Mutating an antibody Fv against electron transfer flavoprotein regulatory factor 1

The target, electron transfer flavoprotein regulatory factor 1: MANSLRGEVLNLYKNLLYLGREYPKGADYFRSRLKAAFLKNKDVKDPEKIKQLIARGEFVIKELEALYFLRKYRAMKQRYY

The starting Fv: VH: QVQLQESGPGLVKPSETLSLTCTVSGFSIDDDFLHWVRQAPGKGLEWLGVIFGGGFSYYNTPFTSRLTISVDTSKNQFSLKLSSVTAADTAVYYCARQQDPDPLHWGQGTLVTVSS VL: EIVLTQSPDFQSVTPKEKVTITCRASQSVSTLLHWYQQKPDQSPKLLIKHATTLQSGIPSRFSGSGSGTDFTLTINSLEAEDAATYYCQQDYNSPITFGQGTKLEIK

Backbone model:
């Protein structure tokens, strides 16, 4: 349903914000990039394209989790800039 | 200090649209989660919806067909429109601002009565 | 949707007694659960954020505990001013939800 996809978008945004709090360039930097990415896609209405964008966001979550694991043992690499 | 103030008509006729505005002072709402919550007299709290991320909205399931939340960041305001109201929509309406993961910061609430 | 079930719905309590209110979530909310106090004709007042963090200006007789699905608000020595309705609220997953409320009265 369209409303269920909106709920998934909200959950994704919250999860990315939470993970971004520990981003090496800082939480404010991550938040501004996240907002820009969501605004770029705000008018997408095709459910299948929205699902693809959600999947990309979930992939970014996994990349951040792996990045935070590596941070315990070595210097973190710039990935998004 | 962050303050939120609801404004709008206290009386709305059945079948019409309930319209409220929340004015936020103290901080820009540009990056915030902006919520509406209501409470029918003598009843519990009911979350209505949120607007976030520069204009994305998500509404609680019972309200998806009747509710619109919008934001005007230049005025530091956000608003609620609830169409086709009935007596069941009589409640105190609260606006709230949230900087995730912190809890809601509530306005003082405004009573809206739906009556003939 | 995550359902929050509070217990008890109502309790009449003698001053200076310990009061325990529970909130059970239908699925884990981690520690993203908050407790509010609401008196008649007032907006909800935040007591405890993130399950355990007492808010500034809230008396130390209030405390919160729990994580996951089972949470507790404790009032260690009840005072007359604590007569109110108490709500738990989760912000772990959309939509945000509230418990049904627990009304405390003074005997």
């Amino acid at each position: 349903m369209a409303n269920s996809l909106r709920g998934e978008v909200l959950n994704l945004y919250k999860n990315l914000l939470y993970l971004g709090r520990e981003y090496p360039k800082g939480a404010d930097y991550f938040r501004s990039r996240l907002k820009a990415a969501f605004l770029k896609n705000k008018d997408v209405k095709d459910p299948e394209k929205i699902k693809q964008l959600i999947a990309r966001g979930e992939f970014v979550i996994k990349e951040l989790e792996a990045l935070y694991f590596l941070r315990k043992y070595r210097a973190m690499k710039q990935r998004y800039y | 200090q962050v303050q939120l103030q609801e404004s709008g008509p206290g009386l709305v006729k059945p079948s019409e649209t309930l319209s409220l505005t929340c004015t936020v002072s103290g901080f820009s709402i540009d990056d915030d989660f902006l919520h509406w919550v209501r409470q029918a007299p003598g009843k519990g709290l009911e979350w209505l919806g949120v607007i976030f991320g520069g204009g994305f909205s998500y509404y609680n399931t019972p309200f998806t067909s009747r509710l619109t939340i919008s934001v005007d960041t230049s005025k530091n305001q956000f608003s609620l429109k609830l169409s086709s109201v009935t007596a069941a929509d009589t409640a105190v309406y609260y606006c709230a601002r949230q900087q995730d993961p912190d809890p809601l910061h509530w306005g003082q609430g405004t009573l809206v009565t739906v009556s003939s | 949707e995550i359902v929050l079930t509070q217990s008890p719905d109502f309790q009449s309590v003698t001053p200076k007694e310990k009061v325990t209110i529970t909130c059970r979530a239908s699925q884990s909310v981690s520690t993203l659960l908050h407790w509010y106090q609401q008196k008649p004709d007032q907006s909800p007042k935040l007591l405890i954020k993130h399950a355990t963090t007492l808010q500034s200006g809230i008396p130390s007789r209030f405390s919160g505990s729990g994580s996951g699905t089972d949470f507790t608000l404790t009032i260690n020595s009840l005072e007359a001013e604590d007569a109110a309705t108490y709500y738990c609220q989760q912000d772990y997953n959309s939509p945000i939800t509230f418990g049904q409320g627990t009304k405390l009265e003074i005997k």

The site is mostly helical, with hydrophobic Leu10, Tyr13, Leu17 and Phe38 among basic residues such as Arg6, Lys14 and Lys35. Binder residues are marked VH or VL, and unmarked residues belong to the target. Numbering runs sequentially along each chain, without an antibody scheme. Every structure and binding outcome here comes from computation rather than experiment. Each step mutates the reference, the best design so far.

Step 1. Were the binder to carry VH Y58N, how would it fare against the starting reference? Result: likely worse. VH Tyr58 lies against Asn3, Arg6, Gly7 and Leu10. With asparagine, no reliable pose emerges, perhaps because a small amide cannot cover that surface.

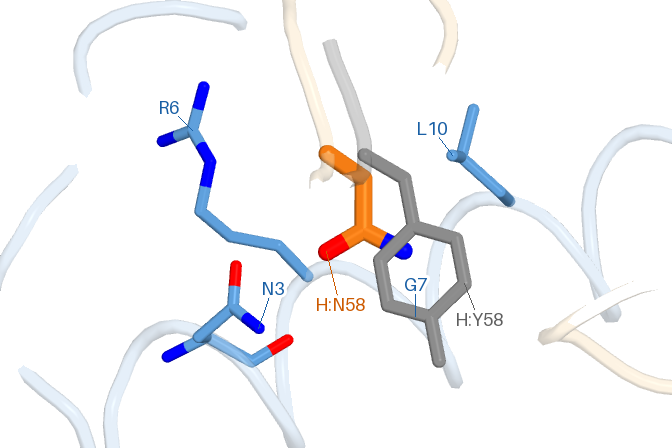
VH Y58N, with the old side chain gray, the new one orange, and target Asn3, Arg6, Gly7 and Leu10 blue. In every panel, a dashed line is a polar contact in that particular model; some don't hold up in repeat predictions, and the text doesn't count them.

Step 2. Is binding increased, decreased or unchanged by VH D30E? Result: essentially unchanged in the prediction. VH Asp30 forms a salt bridge with Lys35, which the longer glutamate only grazes, so this bridge seems dispensable. The reference stays.

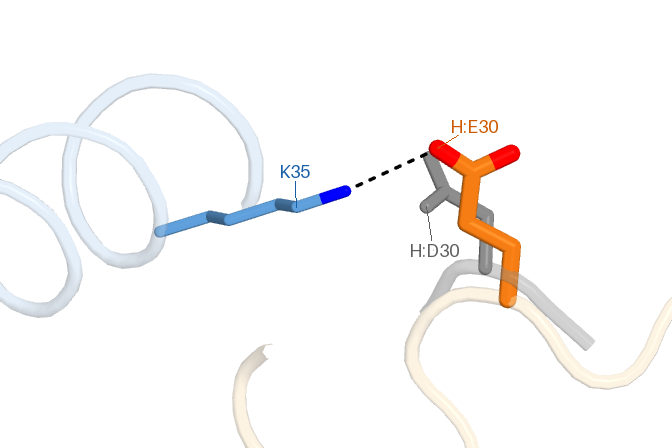
VH D30E beside target Lys35.

Step 3. Would VH V50Y make a stronger or weaker binder? Result: weaker, as modelled. VH Val50 touches Leu10, and the tyrosine variant cannot be placed with confidence. There may be too little room for a ring.

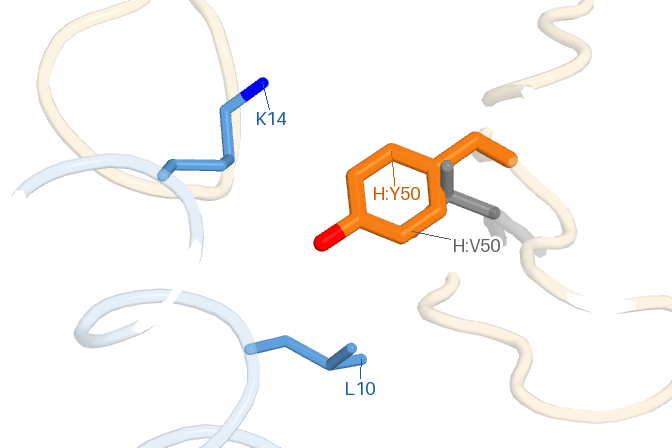
VH V50Y with target Leu10 and Lys14.

Step 4. Does VH G53R help, hurt or make no difference? Result: it is predicted to hurt. VH Gly53 scarcely reaches Tyr13 and Leu39, and with arginine the pose is uncertain. A positive charge plausibly suits neither these hydrophobic neighbours nor nearby Lys35.

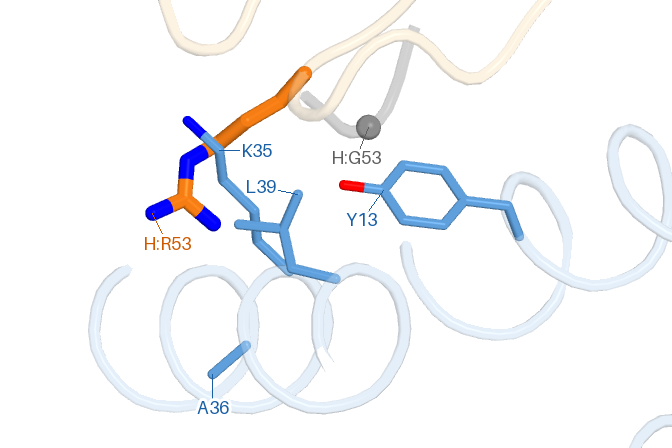
VH G53R laid onto the earlier pose, with target Tyr13, Lys35, Ala36 and Leu39.

Step 5. How would a binder carrying VH G53L fare? Result: likely better than the reference. Leucine packs against Tyr13, Lys35 and Phe38, apparently filling space that glycine leaves empty. Elsewhere, VH Gln98 and VH Asp100 gain polar contacts with Lys14, while VH Asp30 loses its salt bridge. This variant becomes the reference.

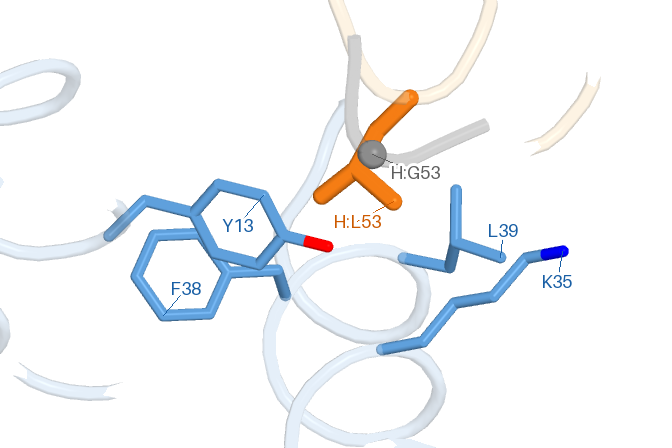
VH G53L with target Tyr13, Lys35, Phe38 and Leu39.

Step 6. Do VH D30N and VH L53T together increase binding, decrease it or leave it unchanged? Result: a large predicted decrease, with no dependable pose. VH Asp30 only brushes Lys35 by now, whereas VH Leu53 is well packed. Shorter, more polar threonine may lose that packing, but the mutations are not tested separately.

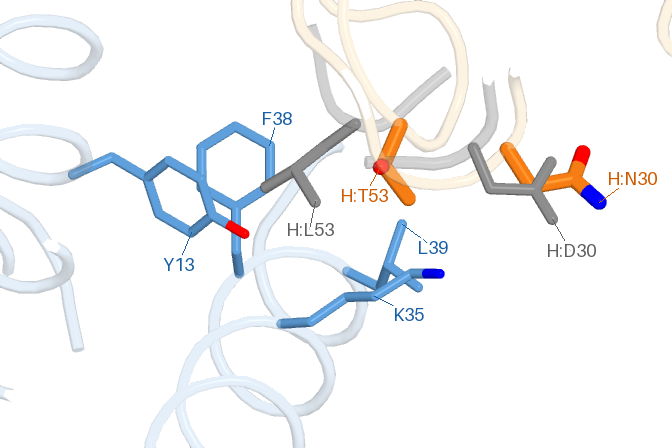
VH L53T and VH D30N with target Tyr13, Lys35, Phe38 and Leu39.

Step 7. With VH D31W and VL S94K, is the binder stronger or weaker? Result: predicted to be much weaker. In the reference, VH Asp31 pairs with Lys35 and VL Ser94 hydrogen-bonds to Asn11. The variant finds no convincing pose. Removing an acid and adding a base could each be costly against this basic site.

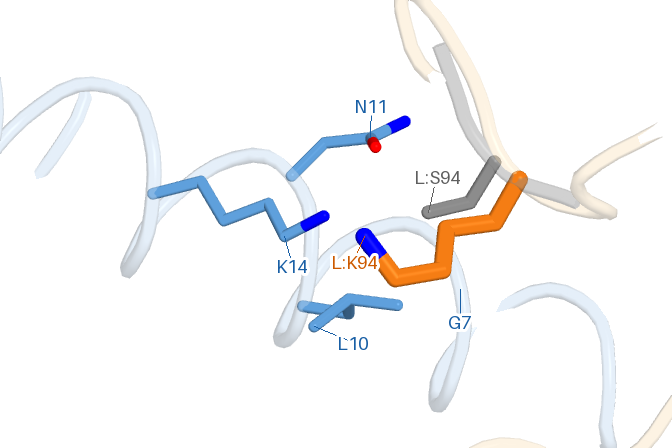
VL S94K laid onto the earlier pose, with target Gly7, Leu10, Asn11 and Lys14.

Step 8. Is VH Y58L helpful, harmful or neutral? Result: harmful, by prediction. Leucine keeps the tyrosine's contacts with Arg6 and Gly7 but misses Asn3 and Leu10, and a hydrogen bond from VH Ser57 to Arg6 disappears. Hydrophobicity alone seems a poor substitute for the ring's reach.

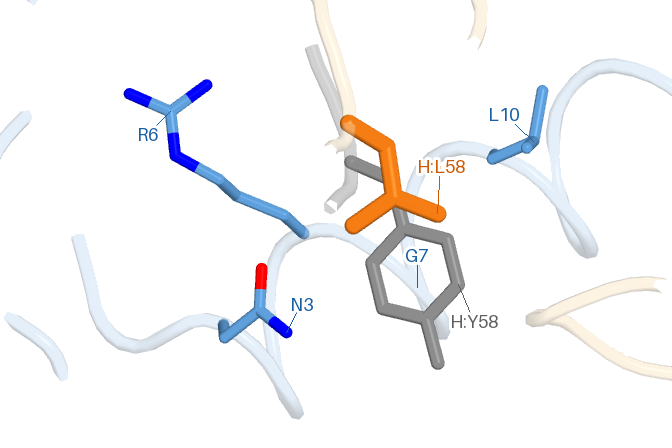
VH Y58L with target Asn3, Arg6, Gly7 and Leu10.

Step 9. Were VH Y58L joined by VL N93D, how would the binder fare? Result: likely far worse than the reference, and its placement is unresolved. VL Asn93 hydrogen-bonds to Asn11 in the reference. Since the leucine alone costs less, the aspartate appears to add damage in this pairing.

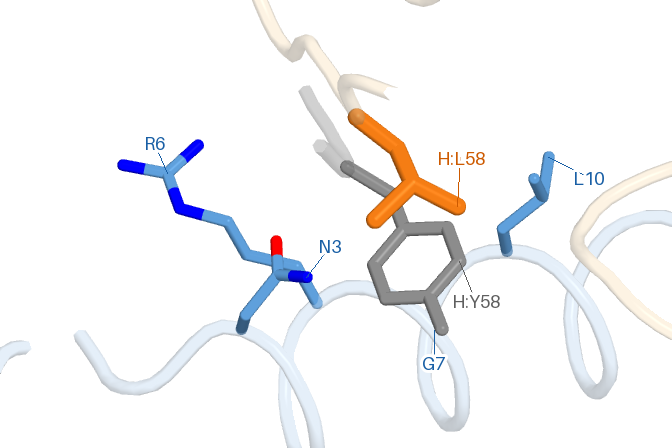
VH Y58L in the double mutant, with target Asn3, Arg6, Gly7 and Leu10.

Step 10. How would you classify the effect of VL N93R on binding? Result: computed to be about unchanged. Arginine rests against Asn11 in place of the hydrogen bond, suggesting that this bond is not essential. The mutation is not kept.

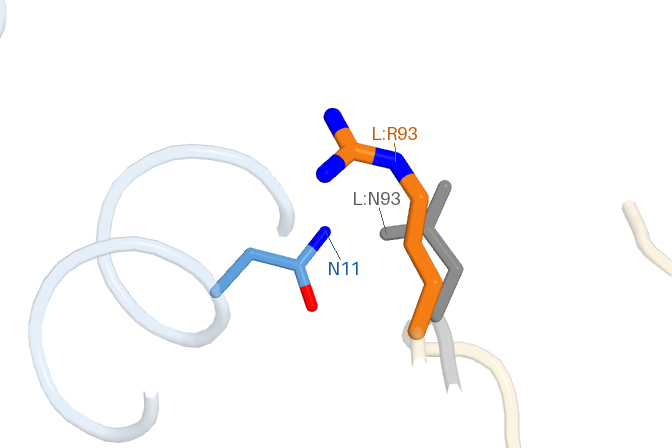
VL N93R beside target Asn11.

Step 11. If VH P101L were made, would you call the binder stronger or weaker? Result: stronger, as modelled. Proline touches Tyr18, while leucine also reaches Lys14 and Leu17, probably burying more nonpolar surface. VH Asp100 moves its salt bridge from Lys14 to Arg31. The mutation joins VH G53L in the reference.

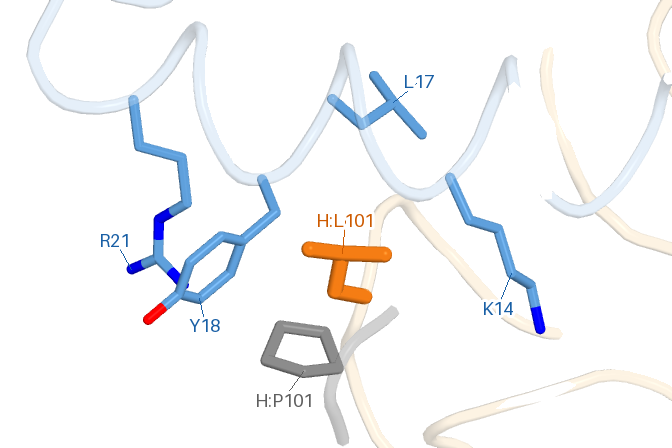
VH P101L with target Lys14, Leu17, Tyr18 and Arg21.

Step 12. Does VH F33N help, hurt or do neither? Result: it is expected to hurt badly. VH Phe33 spans Leu10, Tyr13, Lys14 and Leu17 at the heart of the site. Asparagine yields no trustworthy pose, presumably because it leaves that hydrophobic face uncovered.

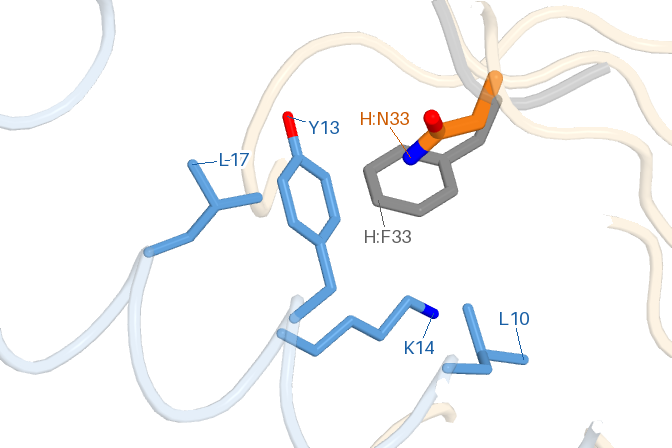
VH F33N laid onto the earlier pose, with target Leu10, Tyr13, Lys14 and Leu17.

Step 13. How would a binder with VH S57P and VL L32R compare? Result: likely better than the reference. Proline trades serine's hydrogen bonds to Arg6 for packing. VL Leu32 has no lasting target contact, and its replacement puts a positive charge near Lys14, whose salt bridge to VL Asp91 gives way to a backbone hydrogen bond. These contacts do not readily explain the gain, and neither mutation can be credited alone. Both enter the reference.

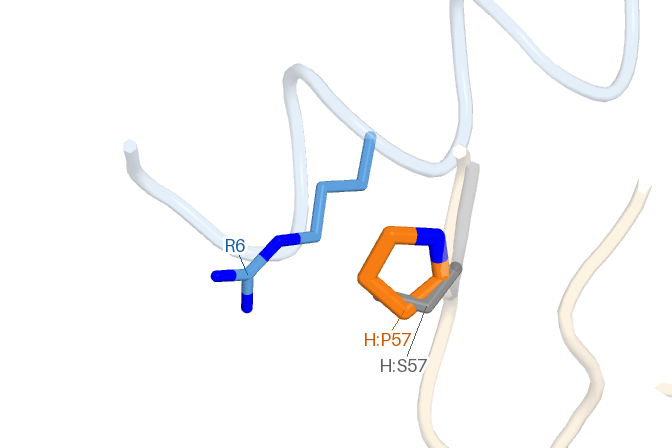
VH S57P beside target Arg6.

Step 14. Is binding raised, lowered or unchanged by VH F33Y with VH F56Y? Result: sharply lowered in the prediction. The pose shifts, and VH Tyr33 hydrogen-bonds to the backbone of Lys14 and Tyr18 while giving up Leu10 and Tyr13. VH Tyr56 loses the phenylalanine's hold on Phe38 and Lys42. Either added hydroxyl might disturb the fit.

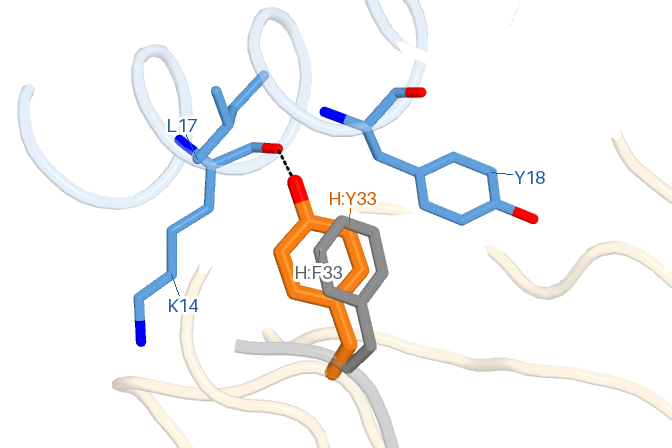
VH F33Y, with the old binder laid onto the new pose, beside target Lys14, Leu17 and Tyr18.

Step 15. Would VH Y59F give a stronger or weaker binder? Result: neither, with comparable binding expected. The hydrogen bond to Asn3 uses the binder's backbone and survives, so the hydroxyl seems unnecessary. Phenylalanine adds some packing on Asn3, but the reference stands.

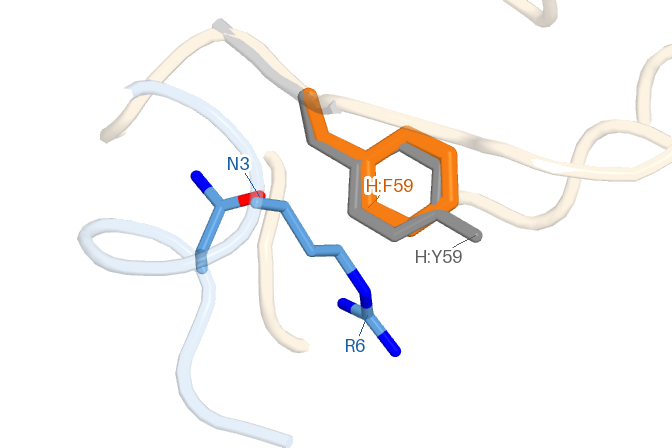
VH Y59F with target Asn3 and Arg6.

Step 16. How would you rate VH F52L: helpful, harmful or neutral? Result: predicted to be harmful. VH Phe52 covers Val9, Leu10 and Tyr13. Leucine keeps Tyr13 and picks up Phe38, which apparently does not repay the loss of Val9 and Leu10.

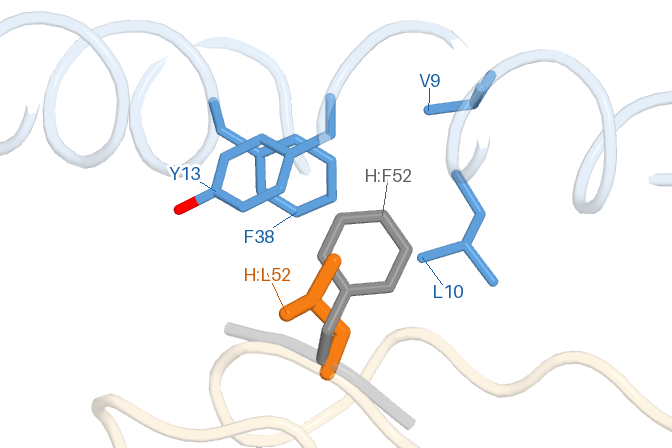
VH F52L with target Val9, Leu10, Tyr13 and Phe38.

Step 17. Were the binder to carry VL D91W and VL S94E, how would it fare? Result: likely on par with the reference. Tryptophan retains the backbone hydrogen bond to Lys14 and adds packing there and on Leu10. Glutamate keeps serine's Leu10 contact, hydrogen-bonds to Asn11 and pairs with Lys14. The richer contacts do not explain the flat outcome, and neither mutation is kept.

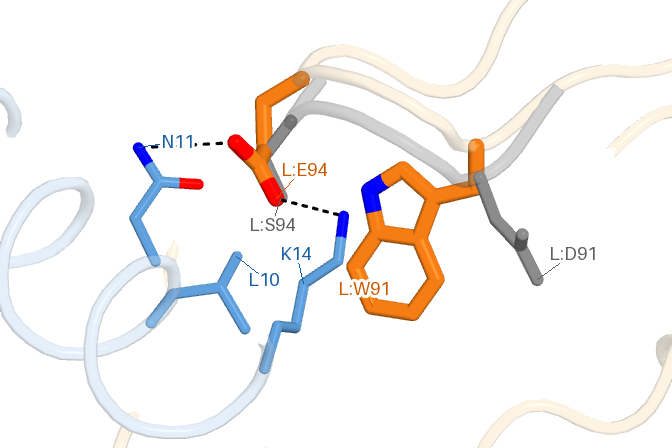
VL S94E and VL D91W with target Leu10, Asn11 and Lys14.

Step 18. Does VH L53M increase binding, decrease it or leave it unchanged? Result: a computed decrease. Methionine keeps leucine's partners and adds Leu39, but VH Phe52 loses Val9 and VH Phe56 exchanges Lys42 for Met1 and Arg6. The longer, more flexible side chain may unsettle its neighbours.

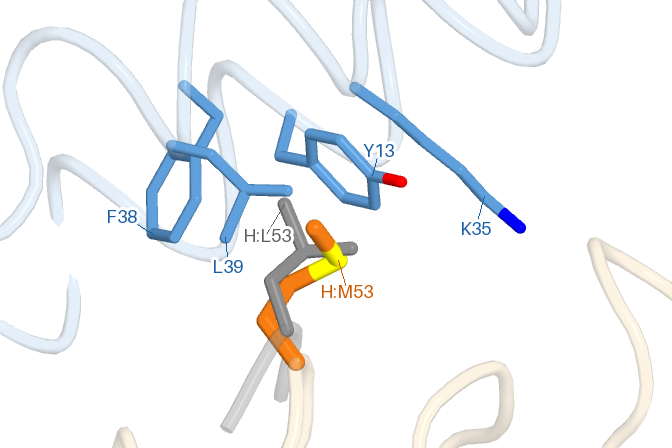
VH L53M with target Tyr13, Lys35, Phe38 and Leu39.

The best design of the series is the reference from step 13, carrying VH G53L, VH S57P, VH P101L and VL L32R. It is predicted to bind far better than the start, with moderate confidence in its modelled interface.

Its sequence: VH: QVQLQESGPGLVKPSETLSLTCTVSGFSIDDDFLHWVRQAPGKGLEWLGVIFLGGFPYYNTPFTSRLTISVDTSKNQFSLKLSSVTAADTAVYYCARQQDLDPLHWGQGTLVTVSS VL: EIVLTQSPDFQSVTPKEKVTITCRASQSVSTRLHWYQQKPDQSPKLLIKHATTLQSGIPSRFSGSGSGTDFTLTINSLEAEDAATYYCQQDYNSPITFGQGTKLEIK

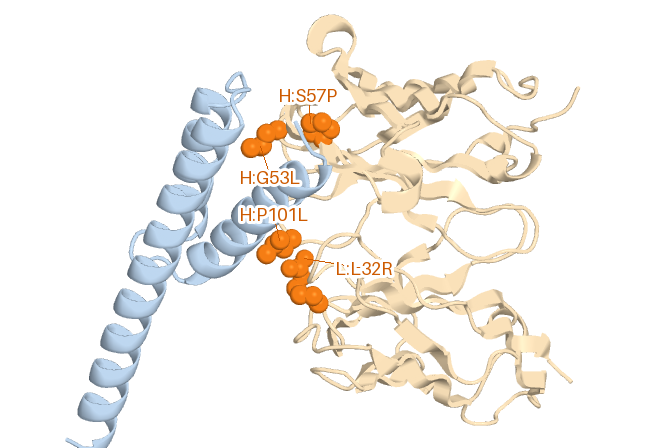
The final complex, with the target pale blue, the binder pale orange and side chains that differ from the start as orange spheres.

What, then, does this target want? The predictions favor a hydrophobic core supplied mainly by VH, with phenylalanine at VH 33 and VH 52 over Leu10 and Tyr13, and tyrosine at VH 58 reaching from Asn3 to Leu10. They favor leucine on the flanks, at VH 53 against Tyr13 and Phe38 and at VH 101 against Leu17 and Tyr18. At the rim, VH Asp31 and VH Asp100 meet Lys35 and Arg31, though neither is tested alone. VH Pro57 and VL Arg32 are favored as a pair.

The predictions argue against replacing the core rings with smaller side chains, putting tyrosine at VH 50, choosing arginine or methionine at VH 53, or adding hydroxyls at VH 33 and VH 56 together. They allow some latitude at VH 30, VH 59 and in VL CDR-L3, where additional contacts do not necessarily improve predicted binding.